# Fitting a nanobody to a HEAT repeat protein

The target is a HEAT repeat domain-containing protein from Methanomicrobiales, or possibly one domain of it.

Target sequence: MSYMDIENLSMDELLKLLRHREIEIRWRAARALGSCGGDAVNPLIARLYDDDQNVRMLSIWSLGRIGDKRAIGPISRALHDPDTMIQIASEGALSRLRRS

Starting nanobody: QVQLVESGGGSVQAGGSLRLSCAASGSTFSNFIKAWFRQAPGKGREGVAVIFPDGTSFDAVKGRFTISQDNAKNTLYLQMNSLKPEDTAMYYCAAEGPPVWGYGGSIEDNMAYWGQGTQVTVSS

A model of the two together, with the target as the first chain:
């Protein structure tokens, strides 16, 4: 996969890239998903249960960027994630979601 | 390969401020998720602040700490204000790296690059 057109990939392809081995590609996928509208919300909420903590972290970031309040409940549960970095990201995303 | 070196730790009285620096060498880490962790005596290590590549950042201490980056200098910072004795800890900068196998742990477990730590001591 060339890095040049990641932002034009389908939502399913972008979601798969959240676990890509290259950090730049993972980040660009998360940024692209965060610029999607409400269509990305439910797929990203499903990724909050992913075994990969990087996928969970990036999904929380993307949901906070989208700003759709459907994510508030699911992200509120992530406040109880044993990973303190997931907790921090979840608090930040909730703060953004409650303001929008 | 990225090597991280912290500096800026020291002793300060409660209410004071410190600025920690984390200089990276070997390669640029601008596209990495980067973080500061801390470990107080007798406690587990915990995340304190995280910054995403676009500069979006969060902290665990109600805005008292601000993580920032200077990509031109390949350096990460932690501005620590309104310090309290409970902030006394060894502070570590960390950055994610390429995945090497499946992940089954925390974000901390997936940080590939760690500094040696710098001690912050806050007296009352």
């Amino acid at each position: 996969m060339s890095y040049m057109d990641i932002e034009n990939l389908s939502m399913d392809e972008l979601l798969k890239l959240l676990r890509h081995r290259e950090i730049e590609i993972r980040w660009r996928a998360a940024r692209a998903l965060g610029s999607c509208g409400g269509d990305a919300v439910n797929p990203l909420i499903a990724r909050l249960y992913d075994d990969d903590q990087n996928v969970r972290m990036l999904s929380i970031w993307s949901l906070g960027r989208i700003g759709d309040k459907r994510a508030i409940g699911p992200i509120s549960r992530a406040l109880h994630d044993p990973d303190t970095m997931i907790q921090i990201a979840s608090e930040g995303a909730l703060s953004r979601l409650r303001r929008s | 390969q990225v090597q991280l070196v912290e500096s800026g730790g020291g002793s300060v009285q409660a209410g004071g401020s410190l600025r920690l620096s984390c200089a990276a060498s070997g390669s640029t880490f601008s596209n990495f998720i980067k973080a500061w962790f801390r470990q107080a005596p007798g406690k587990g290590r915990e995340g304190v602040a995280v910054i995403f590549p676009d500069g979006t950042s969060f902290d665990a201490v109600k805005g008292r700490f601000t993580i920032s980056q200077d990509n031109a200098k390949n350096t990460l910072y932690l501005q620590m204000n309104s310090l309290k004795p409970e902030d006394t800890a060894m502070y570590y900068c960390a950055a994610e790296g390429p995945p090497v196998w499946g992940y089954g742990g925390s974000i901390e477990d997936n940080m590939a690059y760690w500094g040696q730590g710098t001690q912050v001591t806050v007296s009352s």

The site is mostly helical. It combines the target's hydrophobic Ile23, Trp27, Met57, Trp61, Met85 and Ile88 with polar residues such as Arg26, Gln53 and Asn54.

Every structure and binding outcome here comes from computation, with nothing measured. All mutations are in the nanobody, and each variant is compared with the reference, the best design so far. Numbering is sequential along each chain and follows no antibody scheme.

## 1. F32R and E96R

Q: Nanobody Phe32 (CDR1) and Glu96 (CDR3) both rest against target Ile23, and Glu96 forms a salt bridge with target Arg26. Is predicted binding worse or better with F32R and E96R?

A: Worse, so the starting design remains the reference. No reliable pose emerges. Reversing the charge beside target Arg26 probably turns attraction into repulsion, though losing the phenyl ring may also matter.

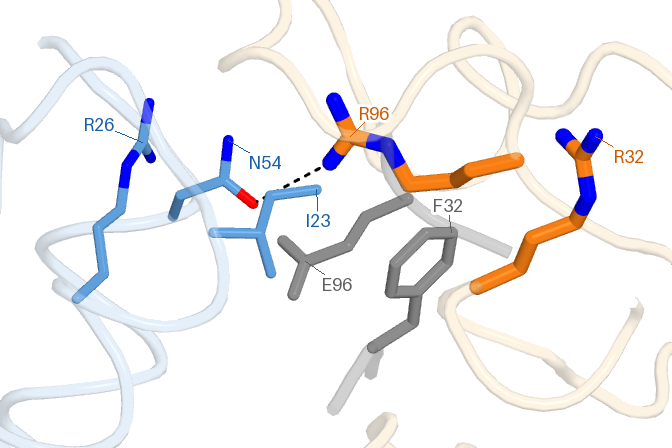
E96R and F32R near target Ile23, Arg26 and Asn54, with old side chains gray, new ones orange and target residues blue. Here and below, any dashes link polar atoms that lie close in one sampled model; only those that persist from model to model count as bonds in the text.

## 2. P98R and V100S

Q: In CDR3, Pro98 grazes target Arg21 and Ile23, while Val100 has no consistent contact. Where does the variant with P98R and V100S stand in predicted binding?

A: Ahead of the reference, and both mutations carry forward. Ser100 lies against target Arg26 and hydrogen-bonds to target Asp52, while Arg98 only brushes Arg26. A small hydroxyl group plausibly suits this charged patch, but neither mutation is tested alone.

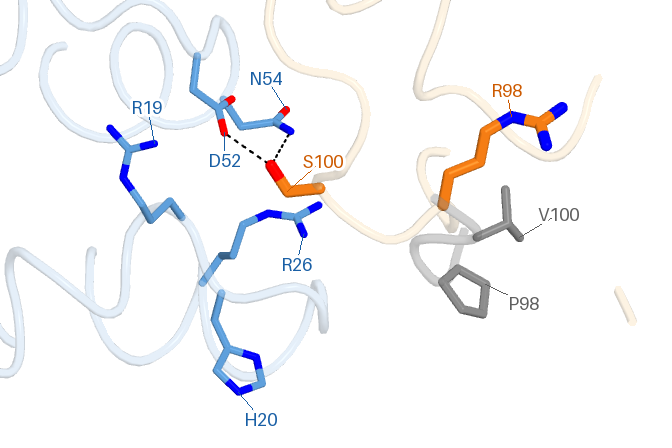
V100S and P98R near target Arg19, His20, Arg26, Asp52 and Asn54, with the old binder superimposed on the new pose.

## 3. F52L and G97T

Q: Phe52 in CDR2 sits against target Trp27, Met57 and Trp61, and Gly97 in CDR3 skims target Ile23. True or false: F52L with G97T is predicted to cost binding.

A: True, and the predicted loss is large, so neither is kept. The model cannot place the nanobody confidently. Leucine may cover the tryptophan-lined patch less well than a flat ring does, although the threonine could contribute.

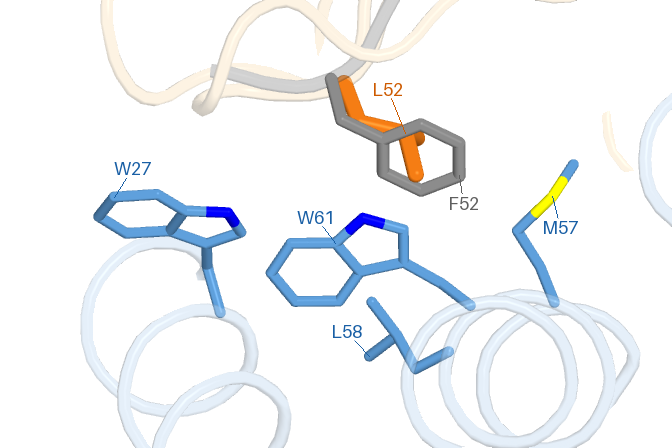
F52L with target Trp27, Met57, Leu58 and Trp61.

## 4. F32Y and G105R

Q: Phe32 contacts target Ile23, and Gly105 in CDR3 makes a backbone hydrogen bond to target Gln53. Is modelled binding worse or better with F32Y and G105R?

A: Neither; it is about the same, and the reference stays. Tyr32 keeps the Ile23 contact, while Arg105 only just reaches Gln53. The lost hydrogen bond may be dispensable, or the mutations may offset each other.

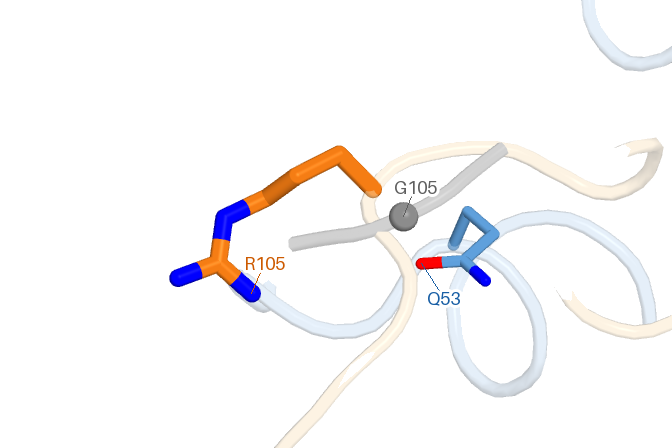
G105R beside target Gln53.

## 5. I33V and S100Y

Q: Ile33 in CDR1 lightly touches target Leu58, while Ser100 contacts target Arg26 and hydrogen-bonds to target Asp52. Where do I33V and S100Y leave predicted binding?

A: Behind the reference, so both are dropped. The pose is uncertain. Tyrosine may be too long to reproduce serine's hydrogen bond, and shrinking position 33 could add to the loss.

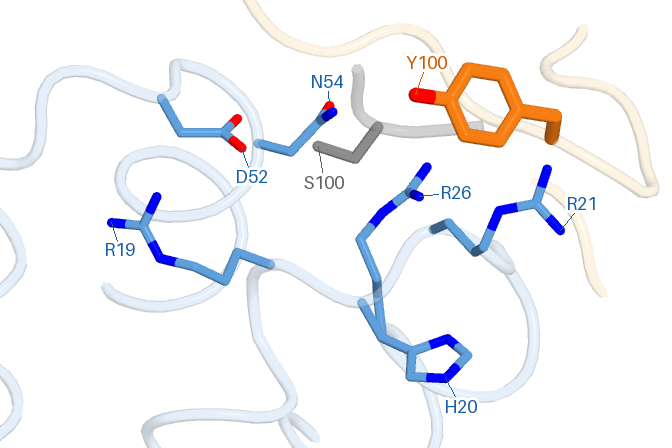
S100Y near target Arg19, His20, Arg21, Arg26, Asp52 and Asn54, with the variant superimposed on the earlier design's pose.

## 6. F58V

Q: Phe58 in CDR2 lies over target Ile88 and Gly92. True or false: F58V is expected to weaken binding.

A: True; predicted binding falls, and Phe58 stays. Valine touches the same residues, so the contacts alone do not explain it. Glycine leaves a shallow spot on the target helix, which a broad ring may cover better.

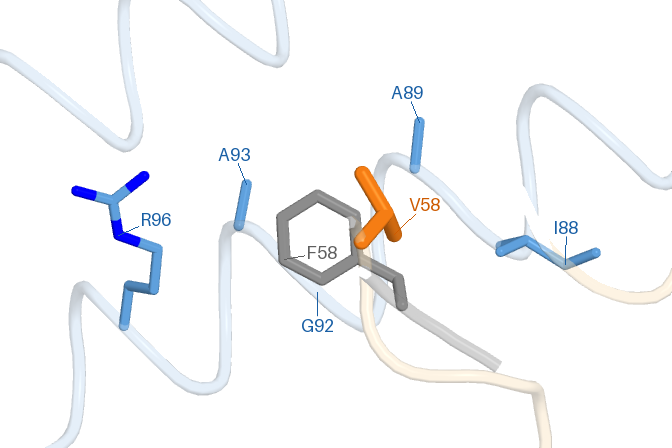
F58V with target Ile88, Ala89, Gly92, Ala93 and Arg96.

## 7. V50Y

Q: Val50 in CDR2 presses against target Met85. Is computed binding worse or better with V50Y?

A: Far worse, and Val50 is retained. No dependable pose is found. Nanobody Ala35 and Phe37 also gather around this methionine in the starting complex, so there is probably little room for tyrosine or its polar hydroxyl.

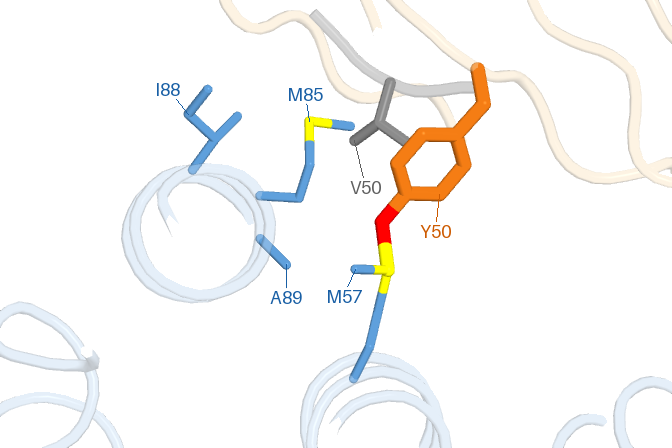
V50Y with target Met57, Met85, Ile88 and Ala89.

## 8. F52I

Q: Phe52 meets target Trp27, Met57 and Trp61. Where does the F52I variant stand in predicted binding?

A: Far behind the reference, which is unchanged. The model settles on no clear pose. This single mutation shows that position 52 matters by itself. Together with the leucine variant, it suggests that the patch needs an aromatic ring's shape as well as hydrophobicity.

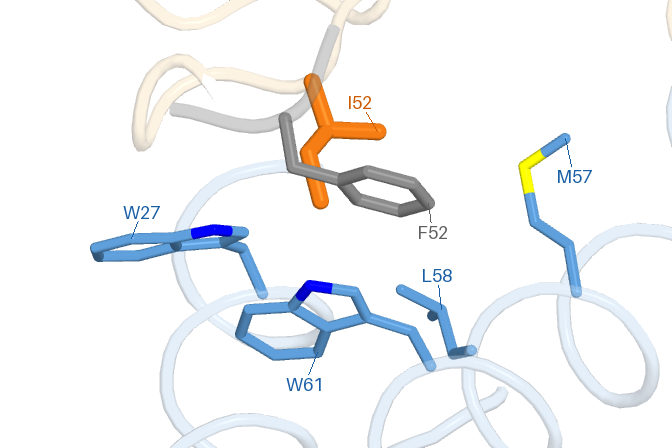
F52I with target Trp27, Met57, Leu58 and Trp61.

## 9. P53I

Q: Pro53 in CDR2 rests on target Trp27. True or false: P53I would cost the nanobody some predicted binding.

A: True, so the proline stays. The variant's placement is unreliable. Proline fits well against aromatic faces and restricts the backbone, and isoleucine may sacrifice either advantage.

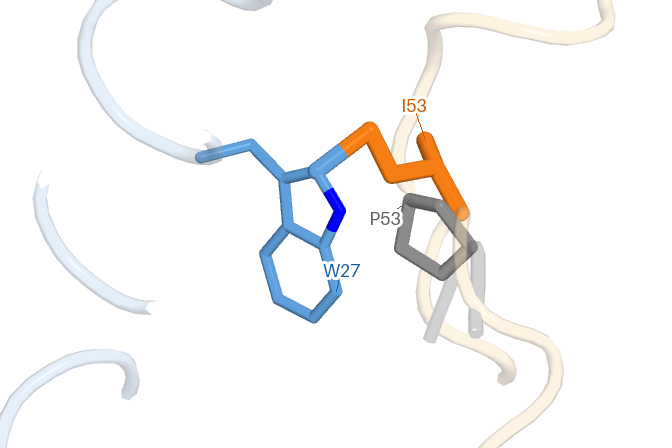
P53I beside target Trp27.

## 10. I33F and F58Y

Q: Ile33 only grazes target Leu58, while Phe58 covers target Ile88 and Gly92. Is predicted binding worse or better with I33F and F58Y?

A: Better, and both join the reference. Phe33 reaches target Trp27, Met57 and Met85, and Tyr58 stays against Gly92 while hydrogen-bonding to its backbone. Elsewhere, nanobody Asp54 trades its contact with target Trp27 for a salt bridge to target Arg96, and framework Gly47 loses its hydrogen bond to target Thr84. Filling a hydrophobic gap and anchoring a ring could both help, but their effects cannot be separated.

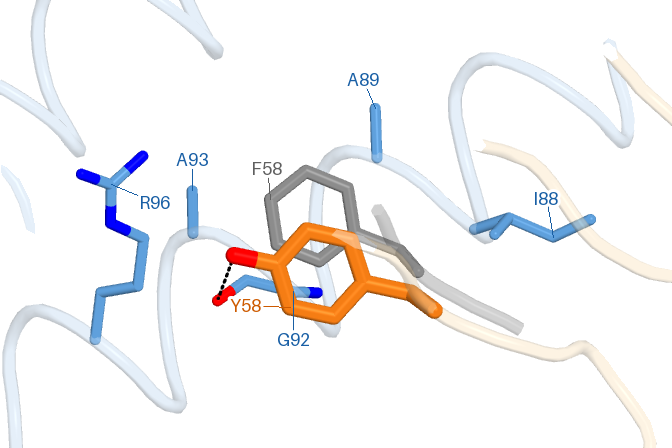
F58Y with target Ile88, Ala89, Gly92, Ala93 and Arg96.

## 11. G97T and Y103N

Q: In CDR3, Gly97 brushes target Ile23, and Tyr103 leans on target Asp51 and Asp52. Where do G97T and Y103N put modelled binding?

A: About level with the reference, so neither is adopted. Thr97 hydrogen-bonds to target Arg26 and Asn54, while Asn103 makes no lasting contact, so gains and losses may cancel. Threonine's acceptability here points toward F52L as the larger problem in variant 3.

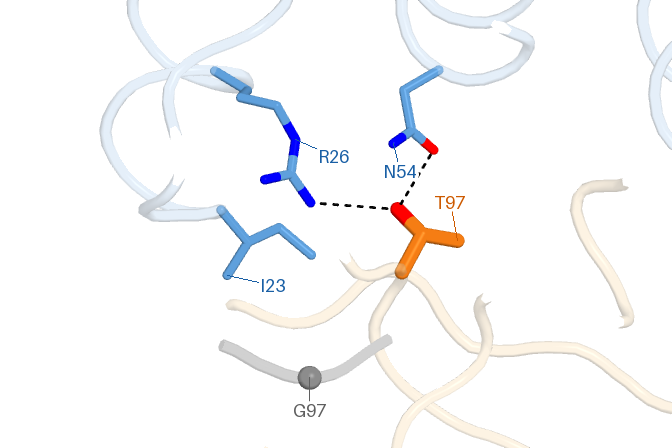
G97T near target Ile23, Arg26 and Asn54, with the old binder superimposed on the new pose.

## 12. I107N

Q: Ile107 in CDR3 touches target Gln53, Asn54, Met57, Asp83, Met85 and Ile86, with a backbone hydrogen bond to Asp83. True or false: I107N is predicted to cost binding.

A: False; it gains predicted binding and is carried forward. Asn107 has no stable target contact, so its own interactions do not explain the gain. Nanobody Phe33 now meets target Asn54, Ala35 meets target Met85, and Gly47 regains its bond to target Thr84, while Phe33 and Phe52 leave target Trp27. Releasing this part of CDR3 may let the rest settle better.

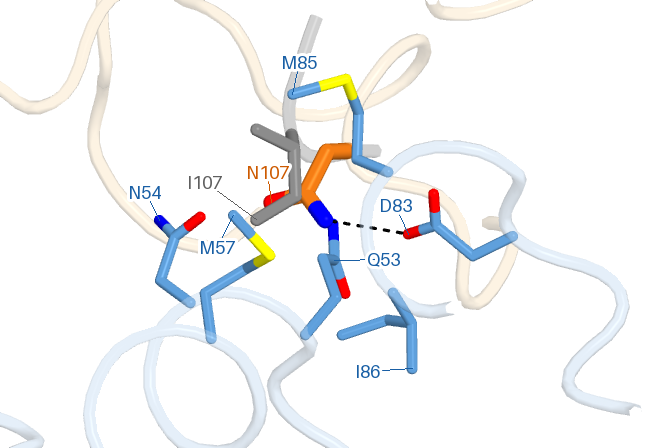
I107N with target Gln53, Asn54, Met57, Asp83, Met85 and Ile86.

## 13. F32W

Q: Phe32 still sits against target Ile23. Is expected binding worse or better with F32W?

A: Worse, and Phe32 remains. Tryptophan touches the same isoleucine and finds no new partner. The contacts offer no clear cause, though the larger ring may fit less comfortably.

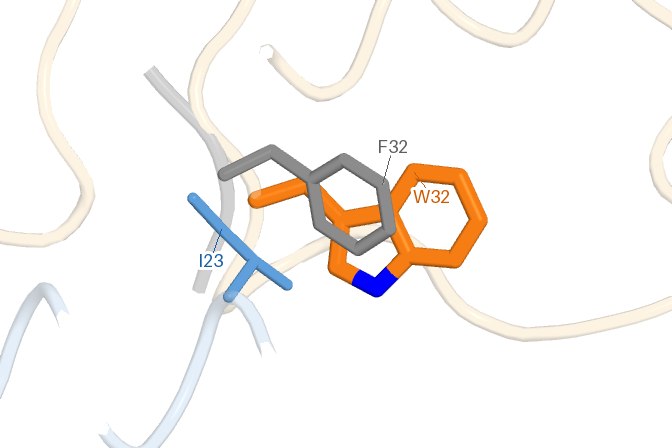
F32W beside target Ile23.

## 14. F33Y and D54W

Q: Phe33 contacts target Asn54 and Met57. Asp54 in CDR2 touches target Trp27 and Trp61 and hydrogen-bonds to the latter. Where does the variant with F33Y and D54W stand in predicted binding?

A: Far behind the reference, and both are discarded. Tyr33 keeps target Asn54 but loses Met57. Nanobody Trp54 touches both tryptophans and target Arg31 without the hydrogen bond, and Gly97 loses a backbone bond to target Asn54. Added bulk apparently cannot replace these interactions, though either mutation could be responsible.

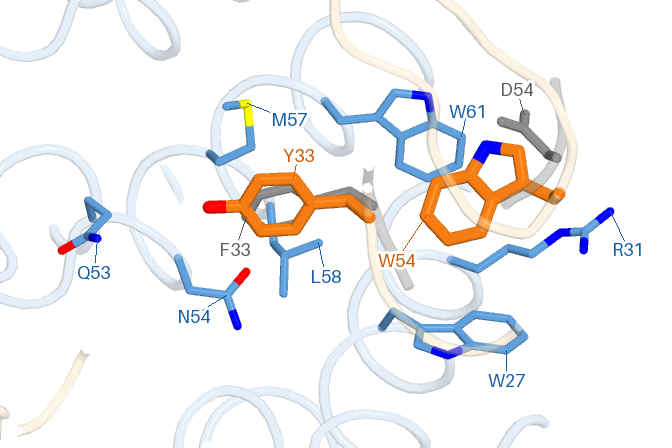
D54W and F33Y with target Trp27, Arg31, Gln53, Asn54, Met57, Leu58 and Trp61.

## 15. F52Y and S106R

Q: Phe52 now lies against target Met57 and Trp61, while Ser106 in CDR3 has no persistent contact. True or false: F52Y with S106R would reduce computed binding.

A: False; computed binding improves, and this variant becomes the reference. Tyr52 keeps both contacts and adds a hydrogen bond to the backbone of target Met57. Arg106 finds no steady partner, so the tyrosine is the likelier contributor, although it is not tested alone.

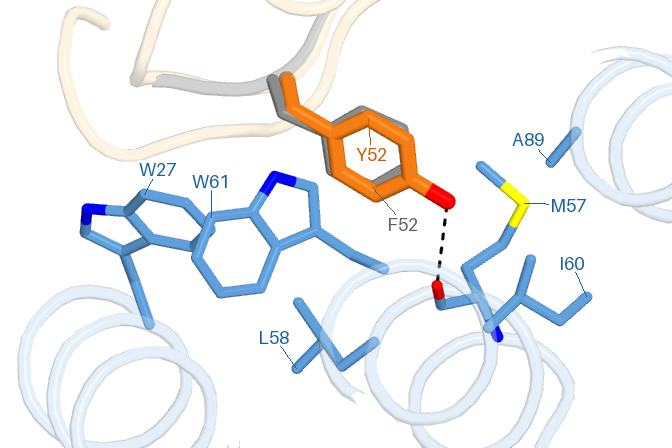
F52Y with target Trp27, Met57, Leu58, Ile60, Trp61 and Ala89.

## 16. F32Y

Q: Phe32 continues to touch target Ile23. Is predicted binding worse or better with F32Y on its own?

A: Far worse, so Phe32 is kept. Tyr32 still meets Ile23, but nanobody Asp54 loses its hydrogen bond to target Trp61 as Tyr52 picks up target Trp27, suggesting a shifted fit. Variant 4 carries the same mutation with little net effect, so its cost may depend on the surrounding sequence or be masked there by G105R.

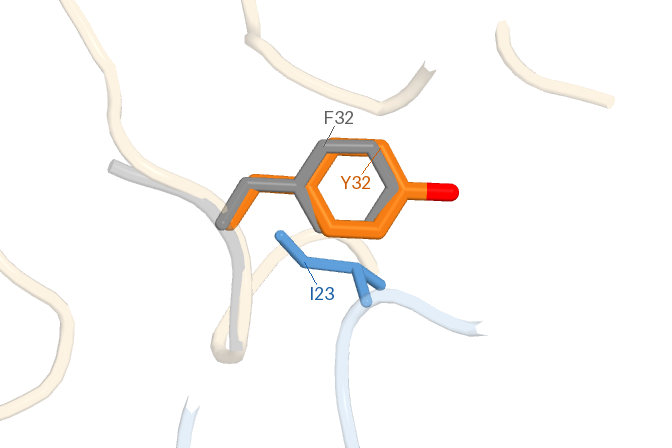
F32Y beside target Ile23.

## 17. D54Y and G104F

Q: Nanobody Asp54 contacts target Trp27 and Trp61, hydrogen-bonding to Trp61, while Gly104 in CDR3 has no regular partner. Where do D54Y and G104F leave modelled binding?

A: Far behind the reference, and neither is kept. No trustworthy pose results. As in variant 14, a large ring replaces aspartate and may forfeit its hydrogen bond. Replacing glycine could also distort CDR3.

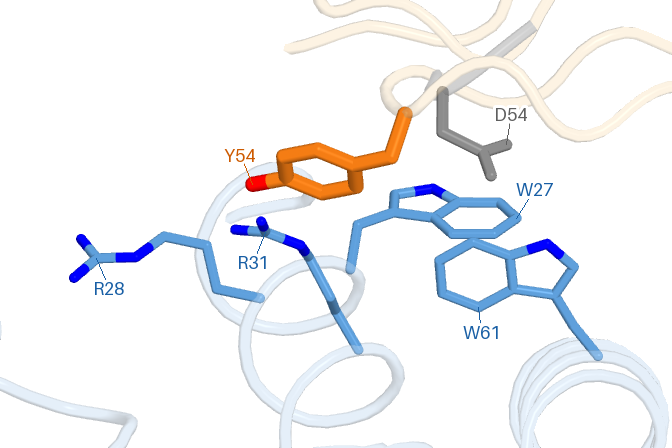
D54Y with target Trp27, Arg28, Arg31 and Trp61.

## 18. A112D

Q: Ala112 in CDR3 makes no sustained contact with the target. True or false: A112D is predicted to cost binding.

A: True, by a wide margin, so Ala112 stays. Asp112 does not engage the target either, yet nanobody Glu96 loses target Ile23 and its salt bridge to target Arg26, bonding to target Asn54 instead. Nanobody Asn31 also loses target Glu24. The new negative charge may displace Glu96 or reshape the base of the loop.

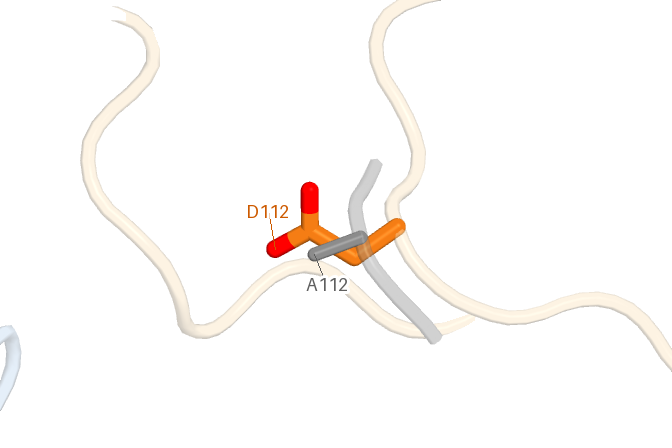
A112D, with no target residue close enough to be drawn.

## What this target wants from a binder

The best design is variant 15, predicted to bind far better than the start and modelled with a confident interface. It carries I33F, F52Y, F58Y, P98R, V100S, S106R and I107N.

Final sequence: QVQLVESGGGSVQAGGSLRLSCAASGSTFSNFFKAWFRQAPGKGREGVAVIYPDGTSYDAVKGRFTISQDNAKNTLYLQMNSLKPEDTAMYYCAAEGRPSWGYGGRNEDNMAYWGQGTQVTVSS

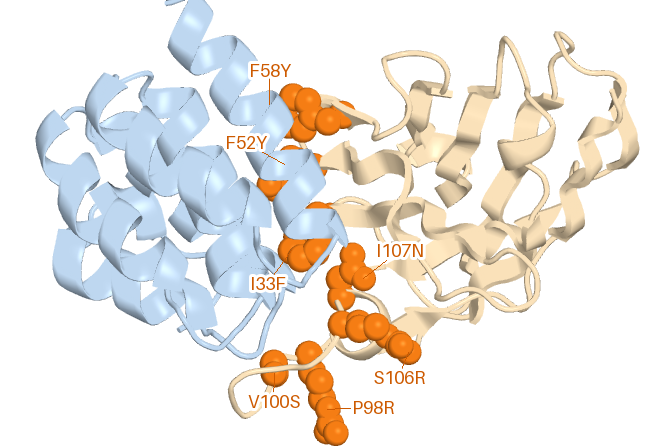
The final complex, with the target pale blue, the binder pale orange and side chains that differ from the start as orange spheres.

The predictions favor well-fitted aromatic rings in CDR1 and CDR2: Phe32 on target Ile23, Phe33 among target Asn54, Met57, Leu58 and Met85, Tyr52 against target Met57 and Trp61, and Tyr58 over target Ala89 and Gly92. A ring hydroxyl appears useful where it can reach the target backbone, as at position 52.

Around these rings, they favor compact Val50 against target Ile88, Pro53 on target Trp27, Asp54 bonded to target Trp61, and Glu96 paired with target Arg26. Nanobody Ala35 and Phe37 cover target Met85. In CDR3, polar Asn107 is preferred to isoleucine, and Ser100 arrives with a gain, although neither is among the final contacts.

The predictions argue against aliphatic replacements at 52, 53 or 58, a bulky ring at 50, larger rings at 32 and a negative charge at 112. From paired mutations, and so less certainly, they also disfavor aromatics at 54 and charge reversal at 96.